The starting design is a 70-residue helical minibinder that rests its second and third helices against the UPF0235 protein E3J72_14100 from a Planctomycetota bacterium.

Target sequence: MLEIRDSGRGIIIPVRATPGARRNAVLGLHGGRLKISVCAAPEGGKANKAVAGVLAKALRVRRSQVKLVTGETNRNKTFRVTGLTRDEIEARLNSL

Starting binder sequence: SLDESGGISVAEFERVAREFMRANAHLGLDAEFFEDTRDVFLYNKREGYPIRSREELLAWLRPVAAWWTQ

The two are predicted to dock like this:
């Protein structure tokens, strides 16, 4: 089960970032986290930017609605999403 | 041997990945490394990007393992 949390300033989504993909994508759930694979290297914020982009696309929100909160240099990251409810996020991710 | 996609099987991936992890035990590669790389391997294969040899697999695993140890 995805362990999302309402922070009062948006919905916090836990993510597991994994390298080696030929295309950036949502791969499913792993240990309560949304597993997102990316092509990009971790350095220079490229991986974080790619992960945020995958998440925004999956949720059909604007990139500005997705902000990295924790895990800048860690495979385990959290993102804040604004403009959707918990139920909307779950429904959109389950429809993938 | 190669499957219908022209790539190595998941069974061969698992065998080679486990050998890689043992040979690189000092890196602290764990069950999450194995599971994550298998998932990405399978995803890439389904998207038309199979790994076609043991040598290619090892070349793919090395940078992923480096990513793991940051």
């Amino acid at each position: 089960m995805l362990e999302i949390r309402d922070s009062g300033r948006g919905i916090i989504i836990p993510v597991r970032a994994t390298p080696g993909a030929r295309r950036n994508a949502v791969l499913g759930l792993h240990g309560g986290r949304l597993k997102i694979s990316v092509c990009a290297a971790p350095e220079g914020g490229k991986a974080n930017k790619a992960v945020a982009g995958v998440l925004a696309k999956a949720l059909r929100v604007r990139r500005s609605q997705v902000k990295l909160v924790t895990g800048e240099t860690n495979r385990n990251k959290t993102f804040r999403v604004t403009g959707l409810t918990r139920d909307e996020i779950e429904a959109r991710l389950n429809s993938l | 041997s190669l499957d219908e996609s022209g790539g190595i099987s998941v069974a061969e991936f698992e065998r080679v990945a486990r050998e890689f992890m043992r040979a690189n035990a000092h890196l602290g590669l764990d069950a999450e490394f194995f599971e994550d790389t298998r998932d990405v391997f399978l995803y890439n294969k389904r998207e038309g990007y199979p790994i076609r040899s043991r040598e290619e697999l090892l070349a793919w695993l090395r940078p992923v393992a480096a990513w793991w140890t940051q």

On the binder's second helix, E32, D36 and D39 form salt bridges to the basic patch made by target R16 and K35. Binder V40 lies against target T18, G20 and A21, and binder Y43 covers target A25 and L27. The target's G20–R23 loop takes hydrogen bonds from binder N44, Y49 and W60. From the third helix, V64, W67 and W68 spread over target R16, A17, P19, P42 and R75, and the binder's terminal Q70 leans on target P42. All structures and binding changes described here are computed predictions, not experimental observations.

The first candidate combines E35D, D39Y and Q70E, and the predicted outcome for engagement of the target is a loss. Binder Y39 lies against target L27, H30 and K35, but gives up the aspartate's salt bridge to K35. Binder D35 drifts out of contact, while E70 stays on target P42. The missing charge pair is a plausible cause, though the swaps cannot be separated.

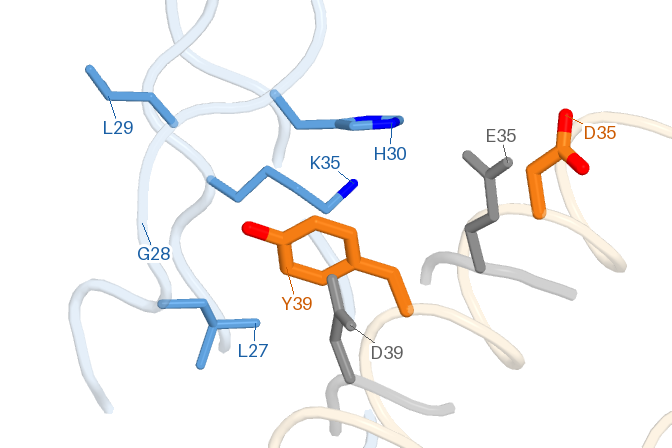
Binder swaps D39Y and E35D near target L27, H30 and K35, with old side chains in gray, new ones in orange and target residues in blue. In every panel, a dashed line is a polar contact in that particular model; the text follows the consensus of the predictions, so the two can differ.

Set against the starting design, a candidate with V40M, V64M and W68E is at a large disadvantage in predicted binding. It cannot be placed reliably on the target, so only the old contacts offer clues. Longer side chains replace valines that sat close to target P19–A21, and the tryptophan that covered target R16 and R75 is gone.

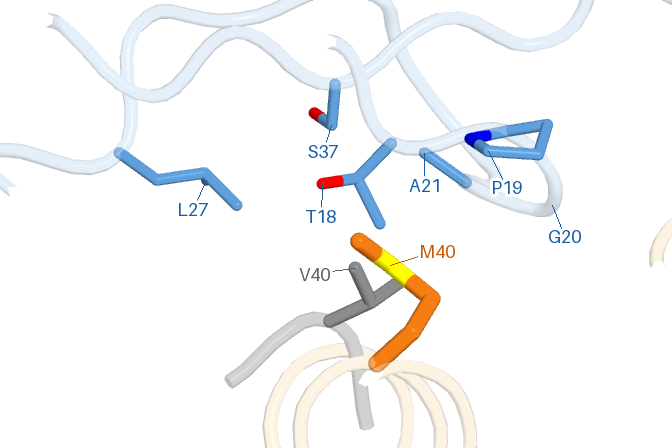
Binder swap V40M beside target T18, P19, G20 and A21.

The outcome of V40F alone is a large predicted loss of binding, again without a dependable model of the complex. Binder V40 sits against target T18, G20 and A21, where the target's backbone is close at hand. The likely reading is that an aromatic ring has no room there.

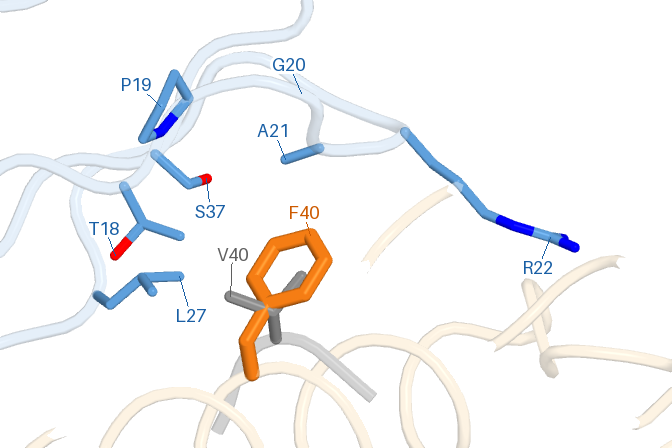
Binder swap V40F with target T18, G20, A21 and L27.

Once E32D, D36E and D39N are introduced, the modelled interaction weakens. Binder D32 and E36 both still pair with target R16, and E36 hydrogen-bonds to target T18. However, neither E36 nor the neutral N39 forms a salt bridge with target K35. Leaving that lysine unpaired may outweigh the gains, which include a bridge from binder E56 to target R22.

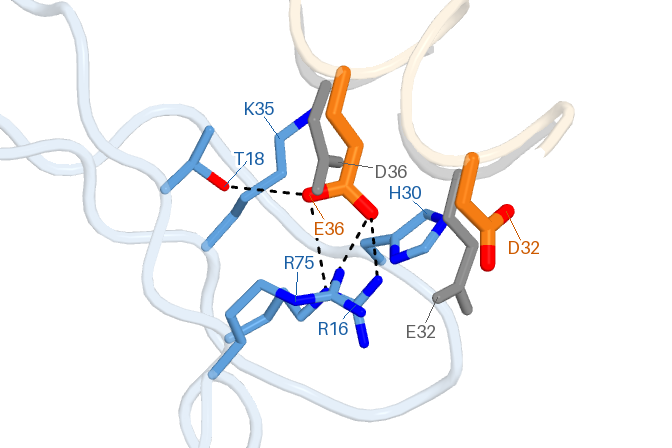
Binder swaps D36E and E32D near target R16, T18, K35 and R75.

With Q70I in place, the target is predicted to be engaged better than by the starting design. The isoleucine's own contacts do not explain this, since it loses the glutamine's touch on target P42. The effect may be indirect: binder W67 now reaches target V38 and A47, and binder E32 pairs with target R75, although W68 loses its backbone hydrogen bond to that arginine. Q70I is carried forward in the best design so far.

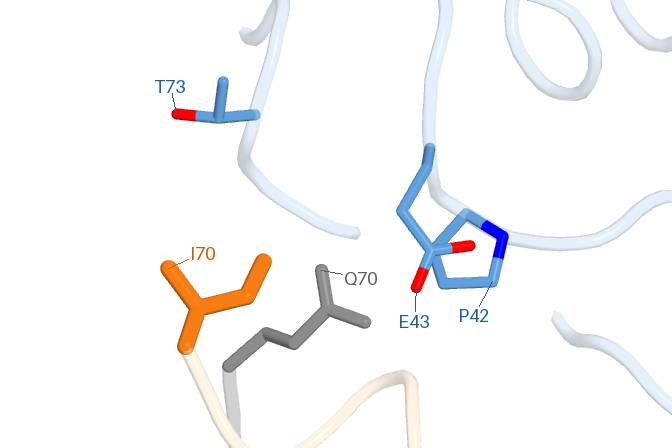
Binder swap Q70I near target P42, E43 and T73.

The combination of E32P, D36A, D39L and A66V severely compromises predicted affinity, and no trustworthy bound arrangement emerges. These swaps strip away the binder's acids that paired with target R16, K35 and R75. Proline may also disturb the second helix, because it cannot donate a backbone hydrogen bond.

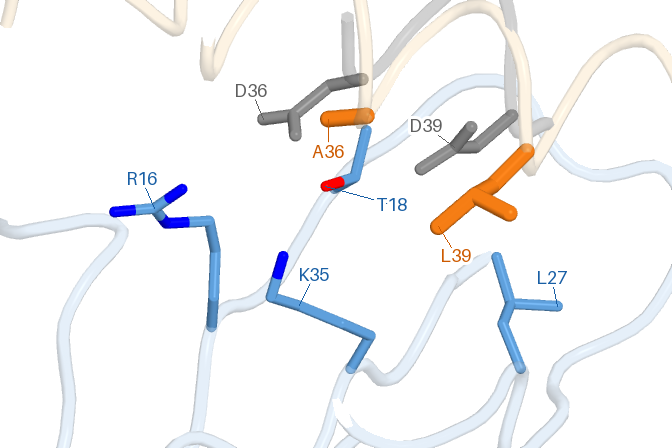
Binder swaps D36A and D39L facing target R16, T18, L27 and K35.

For E35S, V40M and W67Y together, the computed outcome for target engagement is a heavy loss, with the binder's placement left uncertain. Methionine again adds length at binder position 40. Tyrosine may also cover less of the broad surface that binder W67 occupies, including target P19, V38, P42 and R75. Either could be responsible.

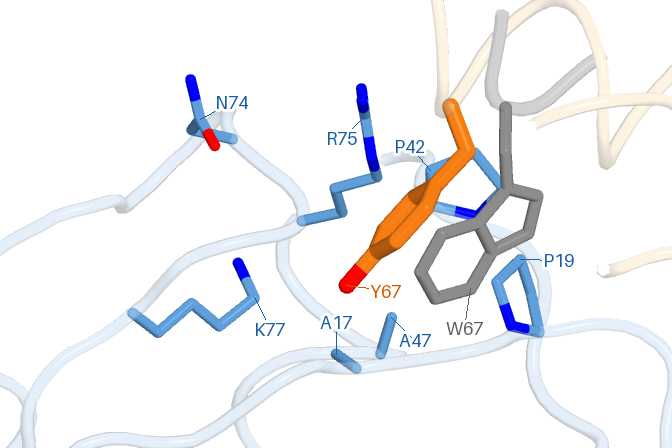
Binder swap W67Y among target A17, P19, P42, A47 and R75.

When V40S, Y43L and E47Q are compared with the best design so far, the predicted advantage goes strongly to the candidate. Where the valine only touched target G20 and A21, binder S40 hydrogen-bonds to target S37 and the backbone of target P19. A small hydroxyl appears to satisfy polar groups that valine could only cover. Binder L43 keeps the tyrosine's contacts with target A25 and L27, and Q47 grazes target R23 and A25. Binder D39 also settles against target L27, and I70 against P42. This comparison cannot divide the credit, and all three swaps are kept.

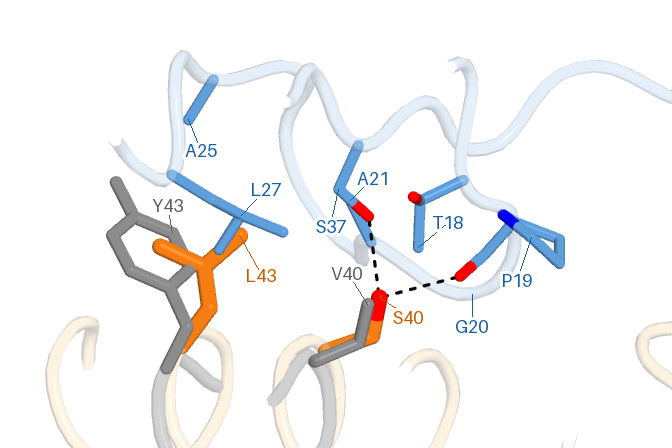
Binder swaps V40S and Y43L with target P19, G20, A25, L27 and S37.

The outcome of E32G, Y49F and I70M is no real change in predicted binding. Binder G32 gives up the salt bridges to target R16 and R75. Binder F49 stays against target R22 and R23 without the tyrosine's hydrogen bond, and M70 shifts from target P42 to E43. The lost interactions seem dispensable here, unless the swaps offset one another. None is retained.

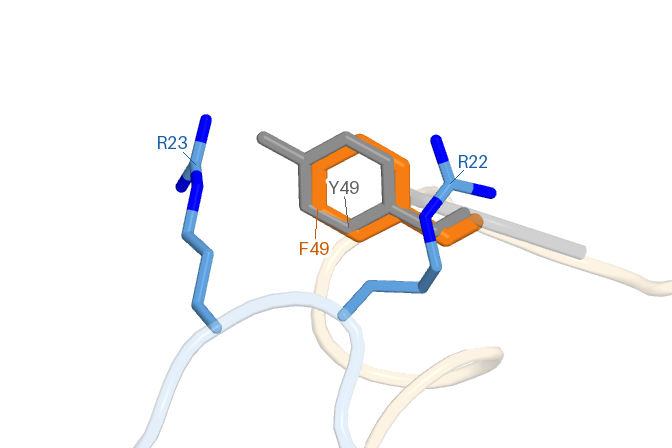
Binder swap Y49F beside target R22 and R23.

Once D39F is introduced, the predicted interaction weakens. The phenylalanine still touches target L27 but cannot pair with target K35. Binder D36 also loses its bridge to that lysine, and binder S40 its hydrogen bond to target S37. This single swap suggests that position 39 needs the aspartate's charge or compact shape more than added nonpolar surface.

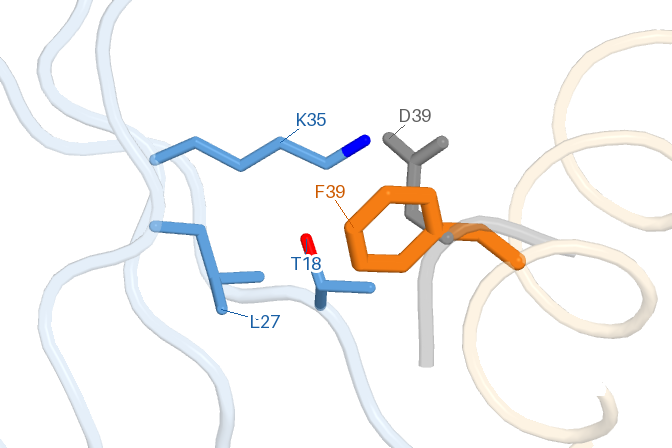
Binder swap D39F near target T18, L27 and K35.

With D36Y, S40Q, Q47T and W67F in place, the target is predicted to be engaged far worse than by the best design so far, and the complex is not modelled with confidence. The binder loses an acid that bridged target R16 and K35, the serine that fitted beside target P19, and part of the ring surface at position 67. The cause cannot be narrowed to one swap.

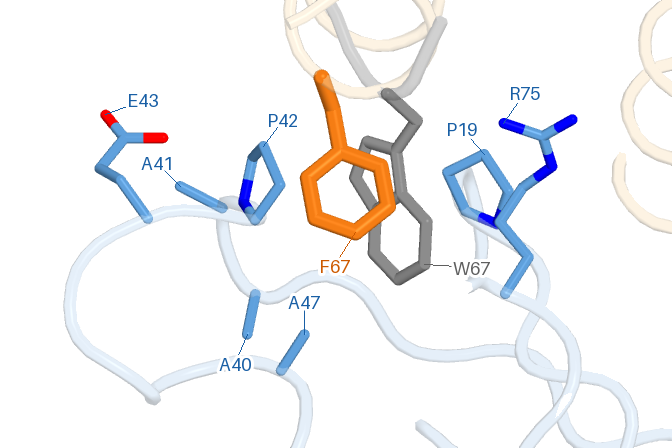
Binder swap W67F near target P19, P42, A47 and R75, with the candidate laid onto the earlier design's pose.

The V10L swap leaves predicted affinity about where it was. This position belongs to the binder's first helix, and neither valine nor leucine makes lasting contact with the target. A conservative change away from the interface has little to offer, and it is not kept.

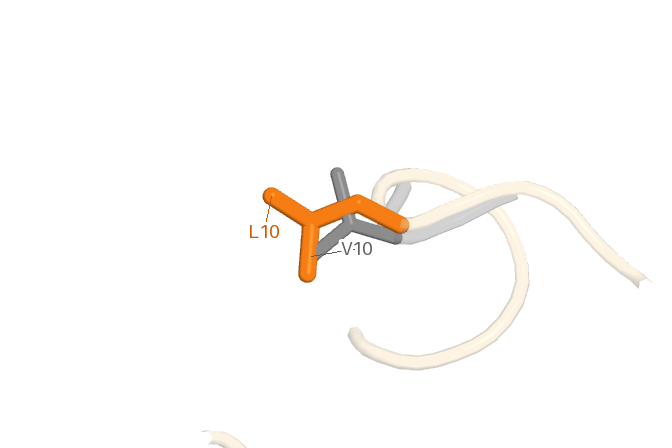
Binder swap V10L, with no target residue close enough to be drawn.

The predicted outcome of A66V for engagement of the target is essentially no change. Binder A66 only brushes target P42, whereas valine rests against it. That extra nonpolar contact is apparently too modest to matter by itself, and the best design so far stands.

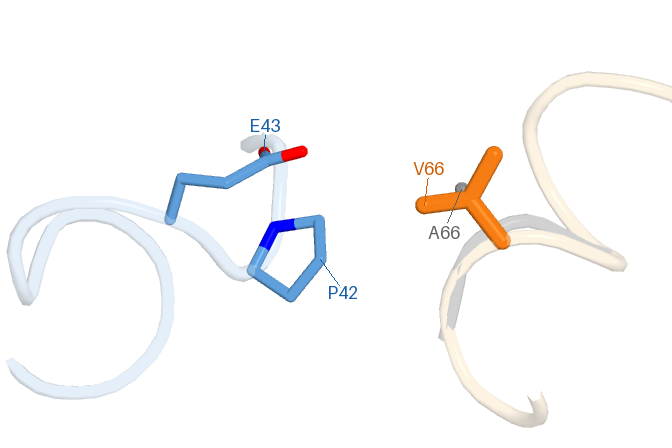
Binder swap A66V next to target P42 and E43.

Between the S40V candidate and the best design so far, predicted binding strongly favors the latter. The restored valine touches target T18, G20 and A21 but cannot hydrogen-bond to target P19 or S37. Binder D39, L43 and W67 each lose some contact too, as though the binder sat less snugly. This reversal isolates position 40 and supports serine as a major source of the earlier gain from V40S, Y43L and E47Q.

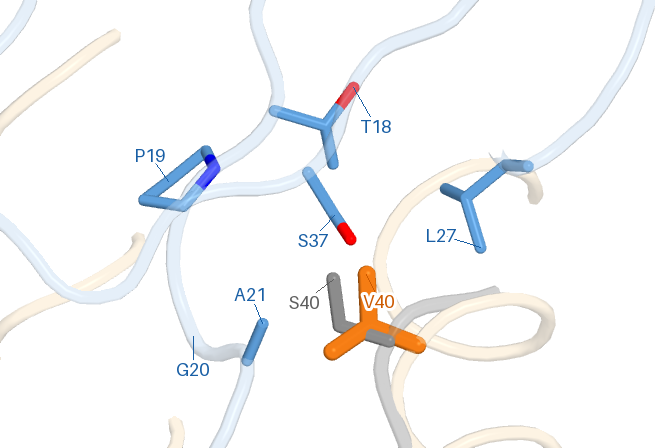
Binder swap S40V with target T18, P19, G20, A21 and S37.

The outcome of E35Q, D39L, L43Q and Y49W is a large loss of computed binding. Binder L39 touches target K35 without neutralizing it, Q43 keeps target L27 but leaves A25, and W49 keeps target R22 but leaves R23. Binder Q35 makes no lasting contact, and the hydrogen bond from binder S40 to target S37 disappears. The damage may be cumulative along this face.

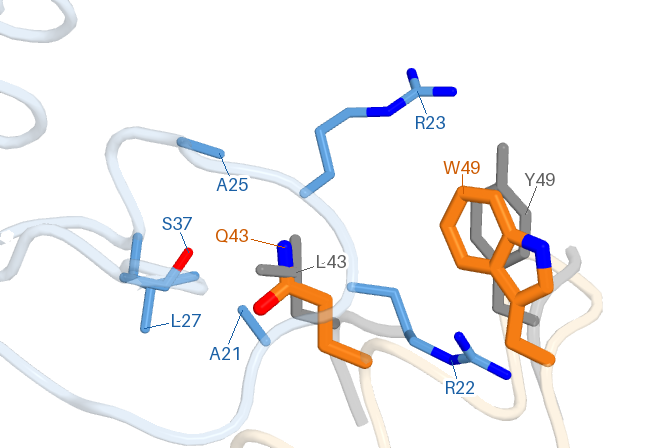
Binder swaps L43Q and Y49W near target R22, R23, A25 and L27.

Once E32D, S40V, L43H and Q47E are introduced, the modelled interaction weakens sharply. Binder V40 again lacks the serine's hydrogen bonds. Binder D32 pairs with target R16 but no longer R75, H43 preserves the contacts with target A25 and L27, and E47 falls out of contact. Since S40V alone produces a large predicted loss, little can be concluded about the other swaps.

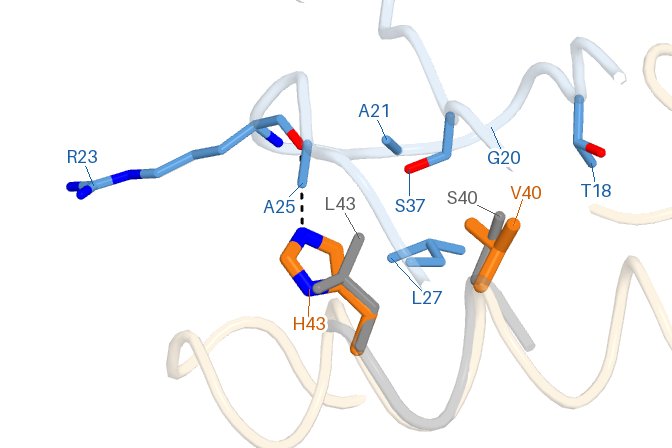
Binder swaps S40V and L43H beside target T18, G20, A21, A25 and L27.

With E32Q, E35D and S40D in place, predicted engagement is much poorer than for the best design so far, and no reliable binding geometry is found. Binder position 32 loses the charge that paired with target R16 and R75, although glycine there was tolerated in another combination. Suspicion therefore falls on binder D40, which would put a charge in a tight space and, unlike serine, cannot normally donate a side-chain hydrogen bond.

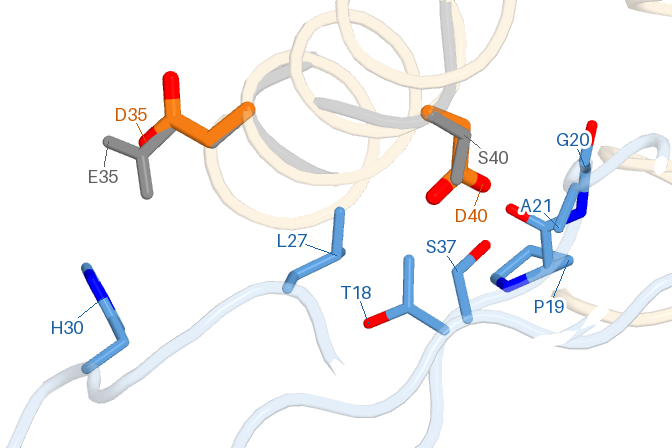
Binder swaps S40D and E35D near target P19, G20, H30 and S37, with the candidate laid onto the earlier design's pose.

Together, V16I, T37S, Y49E and A66V boost predicted affinity. Binder E49 replaces the tyrosine's hydrogen bond to target R23 with a salt bridge and adds a backbone hydrogen bond to target R22. That arginine also gains a hydrogen bond with binder P50 and a salt bridge with binder E56. The binder's I16 and S37 make no lasting target contact, and its V66, resting on target P42, was neutral alone. Charge pairing through Y49E is thus the likeliest explanation, although it is not isolated. All four swaps are kept.

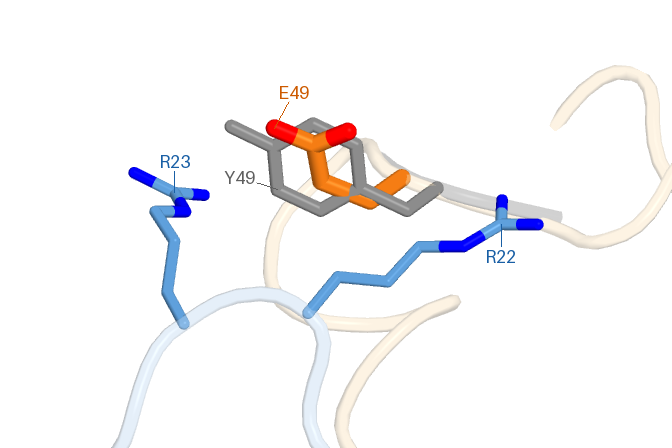
Binder swap Y49E facing target R22 and R23.

This candidate is the best overall and is predicted to bind far better than the start, through a confidently modelled interface. It carries V16I, T37S, V40S, Y43L, E47Q, Y49E, A66V and Q70I.

Final binder sequence: SLDESGGISVAEFERIAREFMRANAHLGLDAEFFEDSRDSFLLNKRQGEPIRSREELLAWLRPVAVWWTI

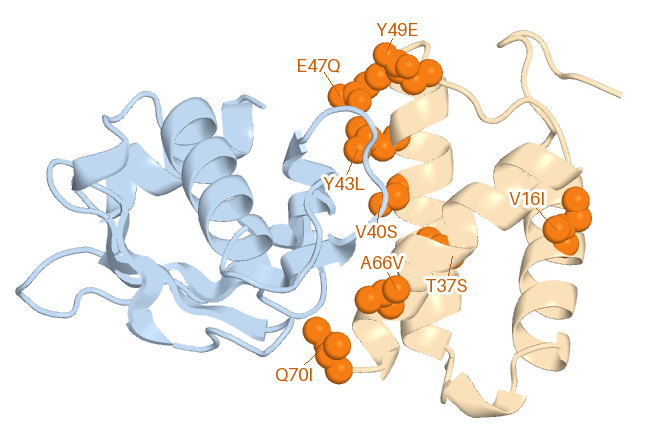
The final complex, with the target in pale blue, the binder in pale orange and side chains that differ from the start as orange spheres.

For this target, the predictions favor a small hydrogen-bonding side chain at binder position 40, where serine reaches target P19 and S37. Valine and phenylalanine fare much worse there, as does every combination containing methionine, glutamine or aspartate. Acids suit the target's basic surfaces: binder D36 and D39 at target R16 and K35, and probably binder E49 and E56 at target R22 and R23. Binder E32 appears less essential, whereas every candidate lacking D39 is predicted to bind worse.

Around these polar contacts, the favored design places leucine at binder position 43 over target A25 and L27, and isoleucine at position 70 near target P42. It keeps binder W67 and W68 across target P19 and R75, though they are only ever replaced alongside other swaps. Binder N44 and W60, never varied, hydrogen-bond to the backbone of the target's loop. Above all, the predictions argue against crowding the surface around target G20 and against leaving target K35 without an acidic partner.